# Editing a minibinder against the restriction-modification enzyme MmeI

The binder covered a largely hydrophobic surface of MmeI, where several helices lie beside a β-sheet with an exposed edge. The target is a type IIL restriction-modification enzyme from Cyanophyceae, and this sequence may represent just one domain.

Target: MTPSDAARIEQFITRWQNSSGNERANYQMFFSELCDALGVKRPDVKGSVTGDPYCFDKDITIYHPSGKKTPGYIDLYKADHFLIEAKQGSEKSGKGTAKRGTNSYLKAMEAAFVQAIAYTRNLPSKPPFLLTCDIGDHFEL

Starting binder, 63 residues: MRLRLERFRFSGFRRRLTEEELRVFKNVMSKILDSLAKASDGGSPESDRREVMRAARRLARRR

Predicted complex (target, then binder):
């Protein structure tokens, strides 16, 4: 790993560490910047490649045991590689995001994991990596 | 309470990482985000996941 590679990763970490806010507002920028820092390809523009094999906000149909179908949206998806569900906790109590360490936060992170599992059951094949992420705090694998 | 599957939590955001830890972080995340779609030389998705999880433990945030 070169010194400039280390510097890019450190800059990414510093920019996002302990960040708070709304994952809807932040997750695409966060993961795009992560891709840049790592030197890996950014997701395609949604709708630009047939079947959207590598995109944000991937459309998916959830089939329930009752026969009911509901729409789902995978935060970040790469066919046959991974899927990620993102949340962003906060360091303070606030509207729209749960403070890290509270019961509400823990439930949100558990819900993200449960949703990621549901997505894997509704894909043509299970990606080898299933992640949840609290933007600016940690990853779970 | 033990019903939850063990999942590995790792972070580069809670403390400053050493150069070696940055290398491991880069390797782990790059393998996850840029993993091979197929096993070509005896690897499997399960084997690759175990390798990545082992490396991720080196970054675990436990104190």
């Amino acid at each position: 790993m070169t010194p400039s590679d280390a510097a890019r990763i450190e800059q990414f970490i510093t920019r996002w560490q302990n960040s708070s806010g709304n994952e809807r507002a932040n997750y695409q920028m966060f993961f795009s910047e992560l891709c840049d820092a790592l030197g890996v390809k950014r997701p395609d523009v949604k709708g630009s490649v047939t079947g959207d094999p590598y995109c944000f906000d991937k459309d998916i149909t959830i089939y329930h045991p009752s026969g009911k179908k509901t729409p789902g949206y995978i935060d970040l998806y790469k066919a046959d590689h991974f899927l990620i569900e993102a949340k962003q906790g906060s360091e303070k109590s606030g509207k729209g995001t749960a403070k890290r360490g509270t019961n509400s936060y823990l439930k949100a992170m558990e819900a993200a994991f449960v949703q990621a599992i549901a997505y894997t059951r509704n894909l043509p094949s299970k990606p080898p990596f299933l992640l949840t992420c609290d933007i600016g705090d940690h990853f779970e694998l | 309470m033990r019903l939850r599957l063990e999942r590995f939590r790792f972070s580069g955001f809670r403390r400053r990482l050493t150069e070696e830890e940055l290398r491991v972080f880069k390797n782990v995340m790059s393998k996850i985000l840029d993993s091979l779609a197929k096993a070509s030389d005896g690897g499997s998705p399960e084997s690759d996941r175990r390798e990545v999880m082992r490396a991720a433990r080196r970054l675990a945030r436990r104190r």

Residue names below refer to the target unless marked as the binder's. Initially, the binder's strand paired with F139 and L141, and the following loop reached toward I13, Q17 and F30. Its first helix ran across I9, L34 and L38, and its second touched F129 and L141.

All structures were predicted, and every binding outcome was computed from them rather than measured. Each design was made from, and compared with, the best so far, called the incumbent.

## Design 1

The edits were K to R at position 26 and S to A at position 35. The lysine, in the first helix, had rested against M1, D5, I9 and L38; the serine had grazed H81. The predicted consequence was preserved binding, and the incumbent stayed. Arginine kept the nonpolar contacts and formed a salt bridge with D5, while alanine made no steady contact. Either long, basic side chain apparently suited position 26.

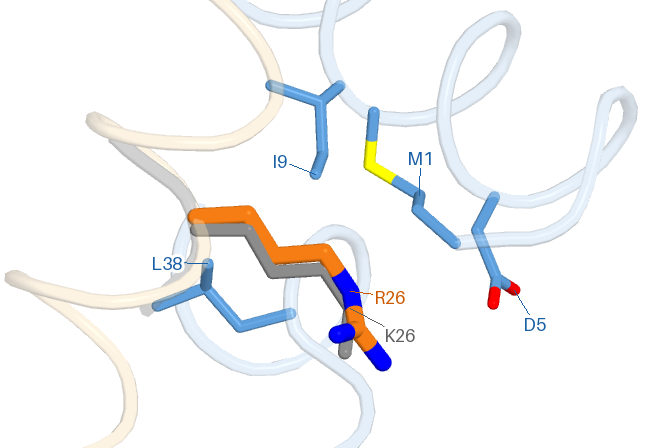
K to R at position 26 beside target M1, D5, I9 and L38, with the old side chain gray, the new one orange and target residues blue. Dashes in these pictures mark polar contacts in a single prediction; some don't hold up in repeat predictions, and the text doesn't count them.

## Design 2

The first helix received E to G at position 21 and R to E at position 23. Only the arginine had touched the target, at M1. The effect on predicted binding was neutral, so neither edit was kept. Glycine made no lasting contact, and the new glutamate still lay against M1, suggesting that this contact did not depend on charge.

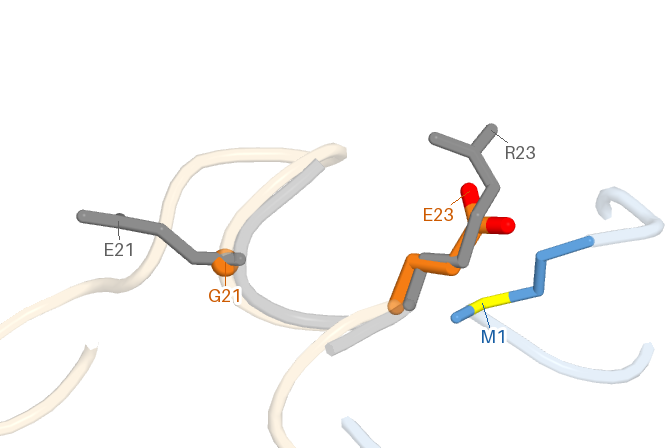
E to G at position 21 and R to E at position 23, with target M1.

## Design 3

This design combined S to N at position 11 with L to W at position 22. The loop serine had hydrogen-bonded to the D137 backbone and touched H138; the helical leucine had leaned on E10. The pair yielded a binder predicted to grip less firmly than the incumbent, and was dropped. Asparagine scarcely reached D137 or H138, and tryptophan lay on I9 and I13. Salt bridges to E10 and K78 disappeared, so the bulky ring may have unsettled the helix, although the serine's lost bond could also have mattered.

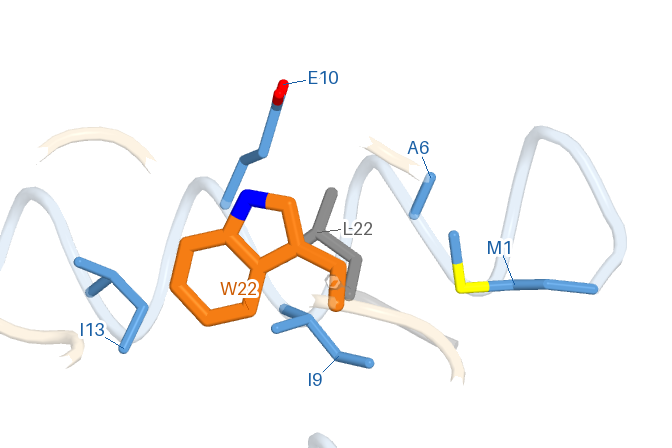
L to W at position 22, with target M1, A6, I9, E10 and I13.

## Design 4

Next came R to E at position 9 and L to M at position 36. The strand arginine had contacted H138 and formed a salt bridge with E140; the loop leucine had brushed D80 and H81. When these edits were introduced, predicted binding held steady, and the incumbent remained. Glutamate now sat unfavorably close to E140, while methionine settled against D80 and H81. Either the salt bridge mattered little or the edits offset each other.

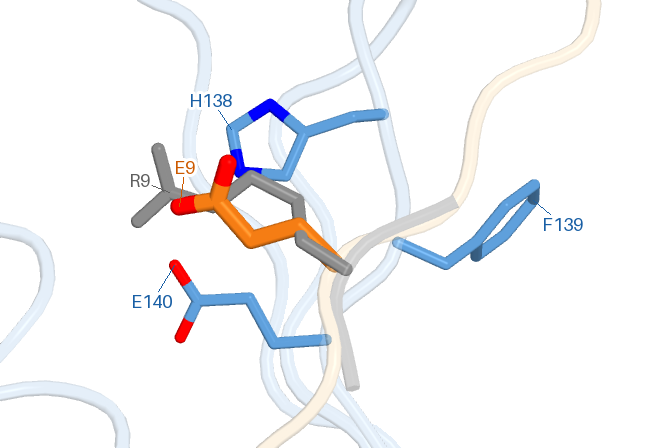
R to E at position 9, with target H138, F139 and E140.

## Design 5

The edits were F to K at position 13 and L to F at position 33. The loop phenylalanine had nestled among F12, I13, W16, Q17, F30, G136 and D137. The leucine, ending the first helix, had touched L34, V40 and F82. The predicted consequence was strengthened binding, and this design became the incumbent.

The new phenylalanine additionally reached C35, L38 and L76, and its backbone bonded to K78, plausibly reflecting a better-filled hydrophobic pocket. Lysine touched only Q17, but the strand slid by two residues: binder positions 6 and 8 now paired with L141 and F139, and binder F10 occupied much of the vacated aromatic site. That replacement probably made losing a ring affordable, though neither edit can be credited alone.

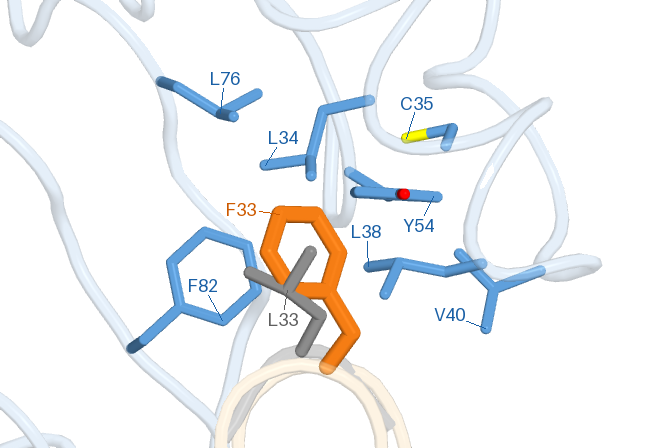
L to F at position 33, with target L34, C35, L38, V40, L76 and F82.

## Design 6

The loop after the strand received F to W at position 10 and K to R at position 13. The phenylalanine had contacted I13, F30 and the stretch from G136 to F139; the lysine had touched Q17. The effect on predicted binding was detrimental, and both edits were discarded. Neither replacement held a steady contact, and binder G12 lost its backbone bond to Q17. Tryptophan may have been too large for the pocket.

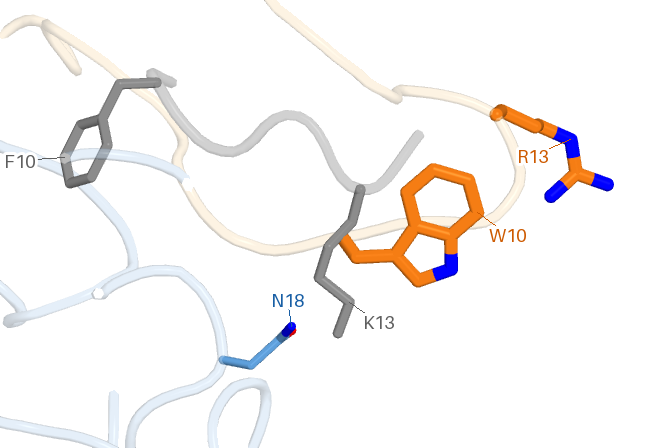
F to W at position 10 and K to R at position 13 near target N18, with the old binder laid onto the new pose.

## Design 7

The first helix took L to Q at position 22 and F to P at position 25. The leucine had lain against I9 and E10, the phenylalanine against I9, L34 and F139. The resulting binder was predicted to grip far less firmly and was set aside. No reliable binding arrangement emerged, so its contacts could not be read. Proline, lacking a backbone NH, probably disrupted the helix, and both edits removed hydrophobic surface.

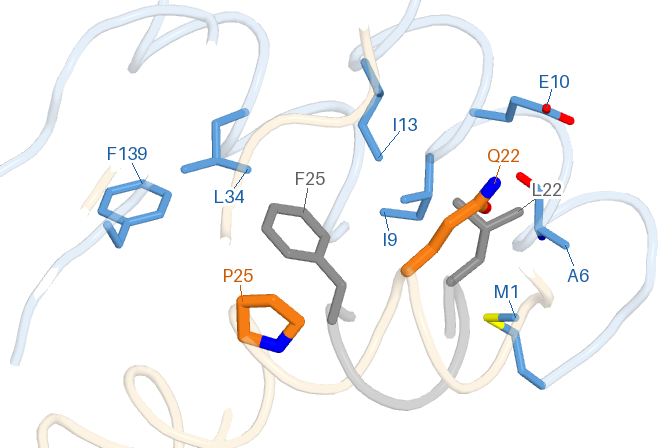
L to Q at position 22 and F to P at position 25, laid onto the earlier pose beside target I9, E10, L34 and F139.

## Design 8

The strand edits were R to K at position 7 and F to L at position 8. Arginine had touched H138 and formed a salt bridge with E140; phenylalanine had covered F139 and L141. With these edits, predicted binding declined, leaving the incumbent in place. Lysine lost E140, and leucine lost L141 while keeping the backbone bond to F139. Together, the smaller side chains may have held the sheet edge less well.

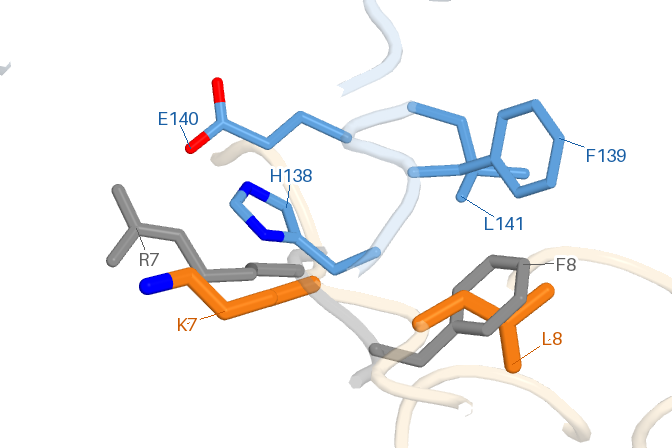
R to K at position 7 and F to L at position 8, with target H138, F139, E140 and L141.

## Design 9

This design paired S to Q at position 11 with M to Y at position 53. The serine had shared a backbone bond with D137, and the methionine, in the second helix, had touched L141. The predicted consequence was weakened binding, so neither was retained. Glutamine lost steady contact. Tyrosine reached both F129 and L141, but the strand lost its bond to L141 and salt bridge to E140. Loosening at both ends of the strand probably outweighed the added contacts.

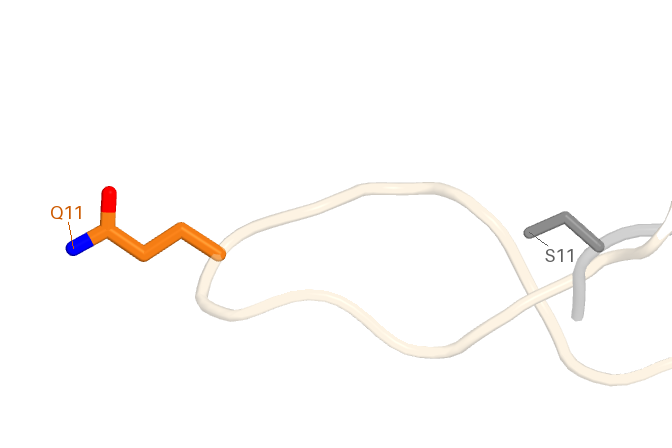
S to Q at position 11, with the old binder laid onto the new pose and no target residue close enough to draw.

## Design 10

The edits were E to D at position 19 and L to F at position 36. The helical glutamate had skimmed M1 and A6, and the loop leucine H81. The effect on predicted binding was neutral, and the incumbent stood. Aspartate remained peripheral, while phenylalanine reached P128 and F129. Extra hydrophobic contact at this rim apparently bought little.

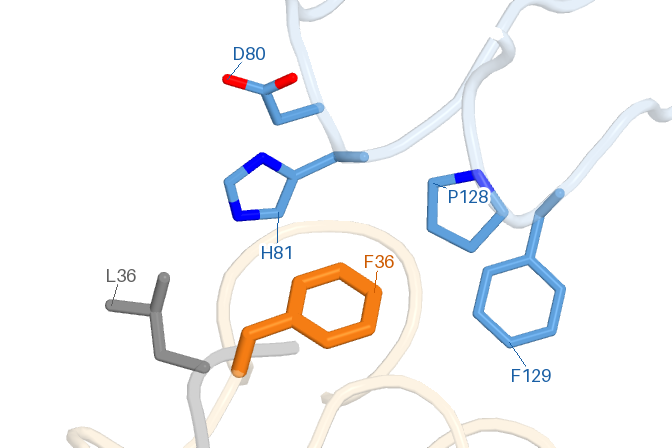
L to F at position 36, with target D80, H81, P128 and F129.

## Design 11

Here the edits were K to N at position 13 and M to I at position 29. Lysine had touched Q17, and the helical methionine L38 and F139. They yielded a binder expected to grip less firmly, and were not kept. Asparagine lost steady contact. Isoleucine retained both partners, but binder L22 lost I9 and binder F33 lost L38. The β-branched side chain may have shifted the helix, or the loop may have loosened.

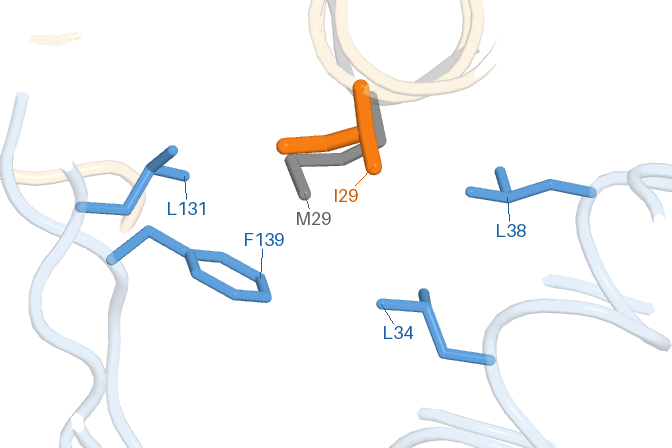
M to I at position 29, with target L34, L38, L131 and F139.

## Design 12

This design carried R to I at position 7 and G to L at position 12. Arginine had engaged H138 and E140, and the glycine backbone had bonded to Q17. When the edits were introduced, predicted binding held steady, and the incumbent was retained. The pose shifted: isoleucine met I13, leucine had no stable partner, and backbone bonds to F139 and L141 disappeared. Binder R2 formed hydrogen bonds to T132 and the E140 backbone, perhaps compensating.

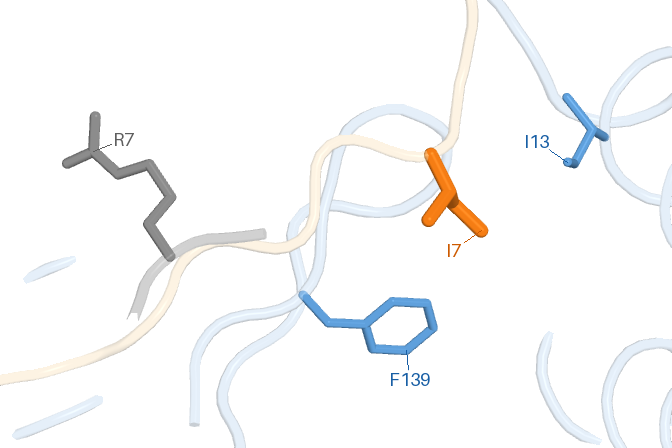
R to I at position 7 beside target I13 and F139, with the old binder laid onto the new pose.

## Design 13

The edits were F to Y at position 10 and L to N at position 22. The phenylalanine had occupied the pocket by I13, F30 and F139; the leucine had touched I9 and E10. The predicted consequence was greatly weakened binding, and the pair was dropped. Tyrosine retained only I13 and D137, and asparagine only I9. The hydroxyl may have been hard to bury, while asparagine is both polar and a poor helix former.

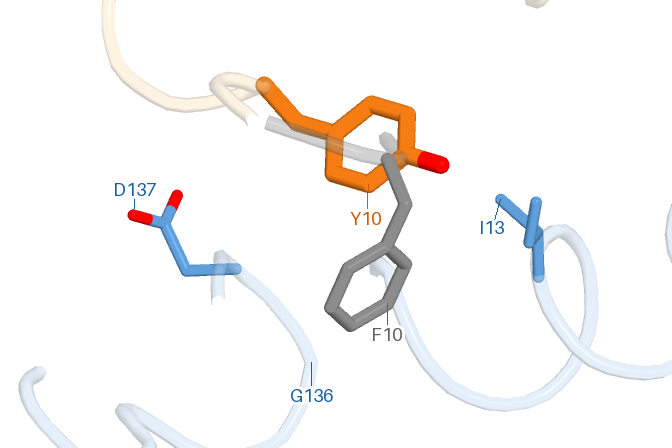
F to Y at position 10 beside target I13, G136 and D137, with the old binder laid onto the new pose.

## Design 14

The loop took F to R at position 10 and G to T at position 12, replacing the ring beside F30 and the glycine bonded to Q17. The effect on predicted binding was detrimental, so the incumbent stayed. Neither new residue held the target, the pose moved, and the strand lost its bonds to F139 and L141. A charged side chain was probably ill suited to the nonpolar pocket.

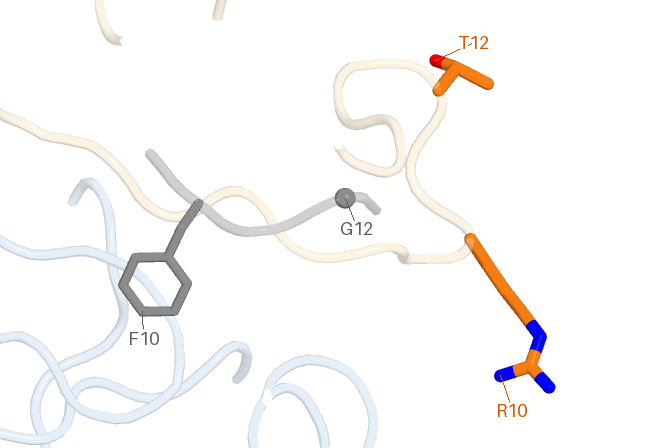
F to R at position 10 and G to T at position 12, with the old binder laid onto the new pose and no target residue within drawing range.

## Design 15

Next were K to T at position 13 and L to V at position 22, whose old side chains had touched Q17 and the I9–E10 pair, respectively. This yielded a binder predicted to grip less firmly, and it was discarded. Threonine made no steady contact, and binder G12 lost its bond to Q17. Valine contacted M1, A6 and I9 but left E10. Both the loop and the start of the helix may have been less well seated.

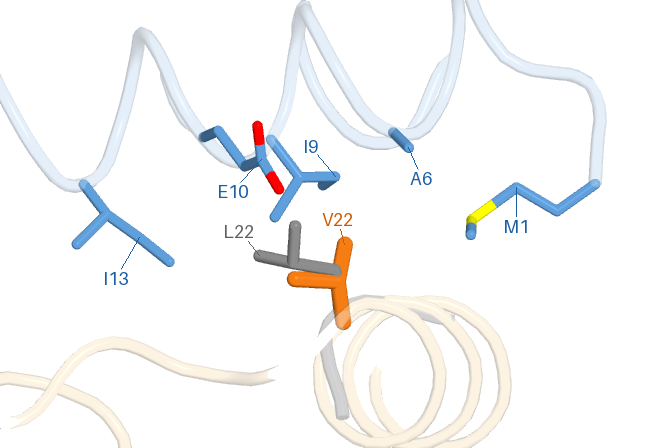
L to V at position 22, with target M1, A6, I9, E10 and I13.

## Design 16

The edits were E to I at position 6 and L to D at position 36. The strand glutamate had paired with L141 through its backbone, and the loop leucine had only grazed H81. When these were introduced, predicted binding improved, making this the incumbent. Both positions kept the same contacts, which therefore did not explain the gain. Isoleucine favors β-strands and may have steadied the pairing, while aspartate may have suited an exposed loop.

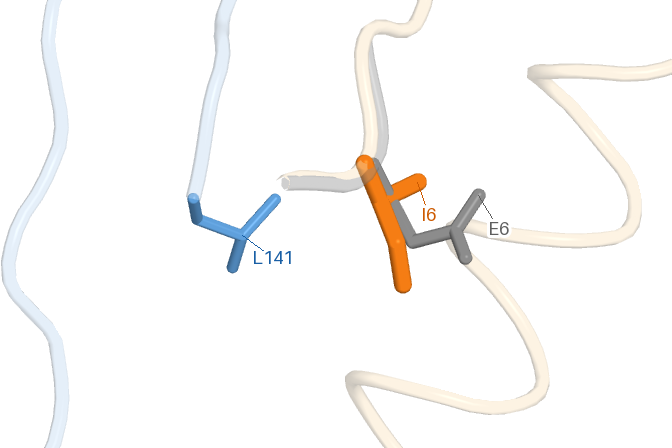
E to I at position 6, with target L141.

## Design 17

This design had L to V at position 5 and F to V at position 8. Leucine had touched F113, E140 and L141; phenylalanine had covered F139 and L141. The predicted consequence was preserved binding, and the incumbent remained. The valines contacted only E140 and L141, respectively, but the backbone bond to F139 survived. Strand pairing seemed more important here than side-chain bulk.

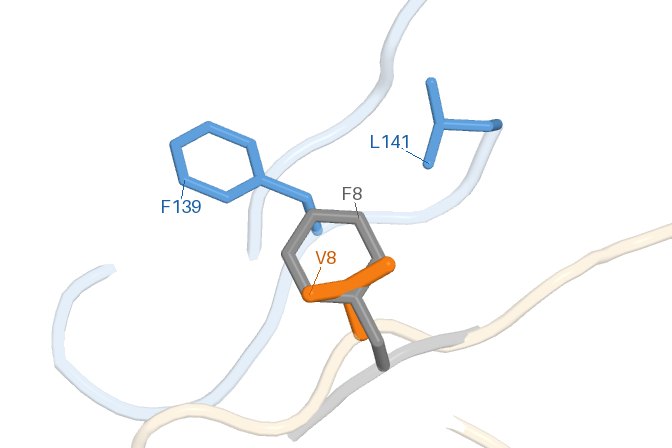
F to V at position 8, with target F139 and L141.

## Design 18

The edits were F to M at position 10 and I to V at position 32. The ring had sat by I13, F30 and F139, and the helical isoleucine against F82, F129 and L131. The effect on predicted binding was detrimental, and neither was kept. Methionine occupied much the same pocket and valine kept all three partners, but binder positions 11 and 12 lost their backbone bonds to D137 and Q17. A flexible chain may have braced the loop less well than a ring, or valine may have underfilled its site.

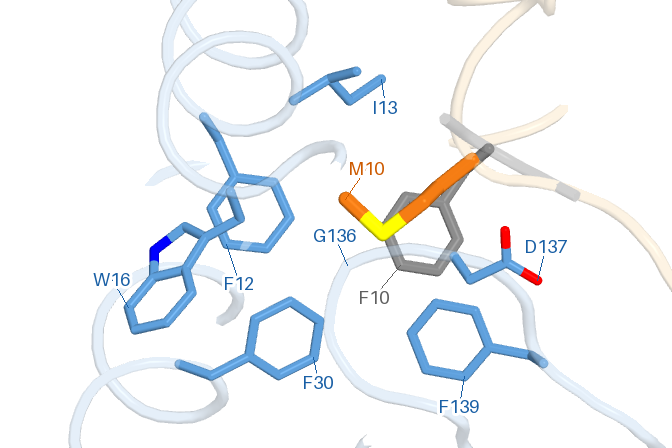
F to M at position 10, with target F12, I13, W16, F30, G136, D137 and F139.

## What this target wants

Design 16 was the best overall, with a confidently modelled interface and far better predicted binding than the start. It carried F to K at position 13, L to F at position 33, E to I at position 6 and L to D at position 36.

Final binder: MRLRLIRFRFSGKRRRLTEEELRVFKNVMSKIFDSDAKASDGGSPESDRREVMRAARRLARRR

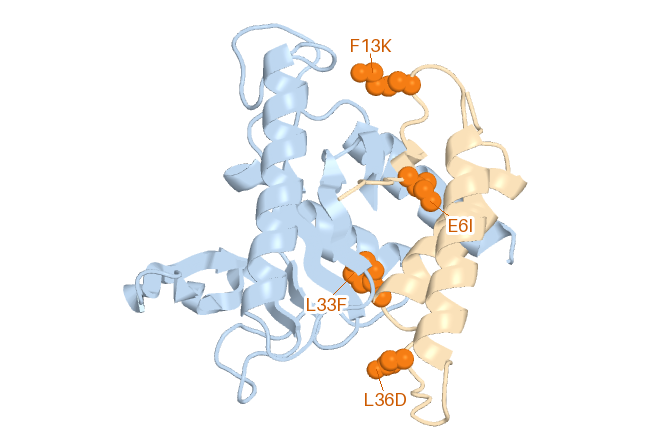
The final complex, with the target pale blue, the binder pale orange and side chains that differ from the start as orange spheres.

The predictions favor a binder strand, positions 6 to 9, that continues the target's sheet, with backbone bonds from the strand and adjoining loop to L141, F139 and D137. They favor two phenylalanine anchors: position 10 by I13 and F30, and position 33 among L34, L38, L76 and F82. Between them, hydrophobic residues at binder positions 22, 25, 29 and 32 cover the surface from I9 to F129.

Around that core, the models favor a small serine at position 11 and lysine at 13, which in the final complex touched Q17 and formed a salt bridge with E91, although it also lay near R100. Binder positions 19, 21, 23, 35 and 36 appeared tolerant.

The predictions argue against proline in the first helix, replacing phenylalanine at position 10 with larger, polar or flexible side chains, and replacing leucine at 22. Because every edit was made as part of a pair, these preferences for individual positions remain inferences.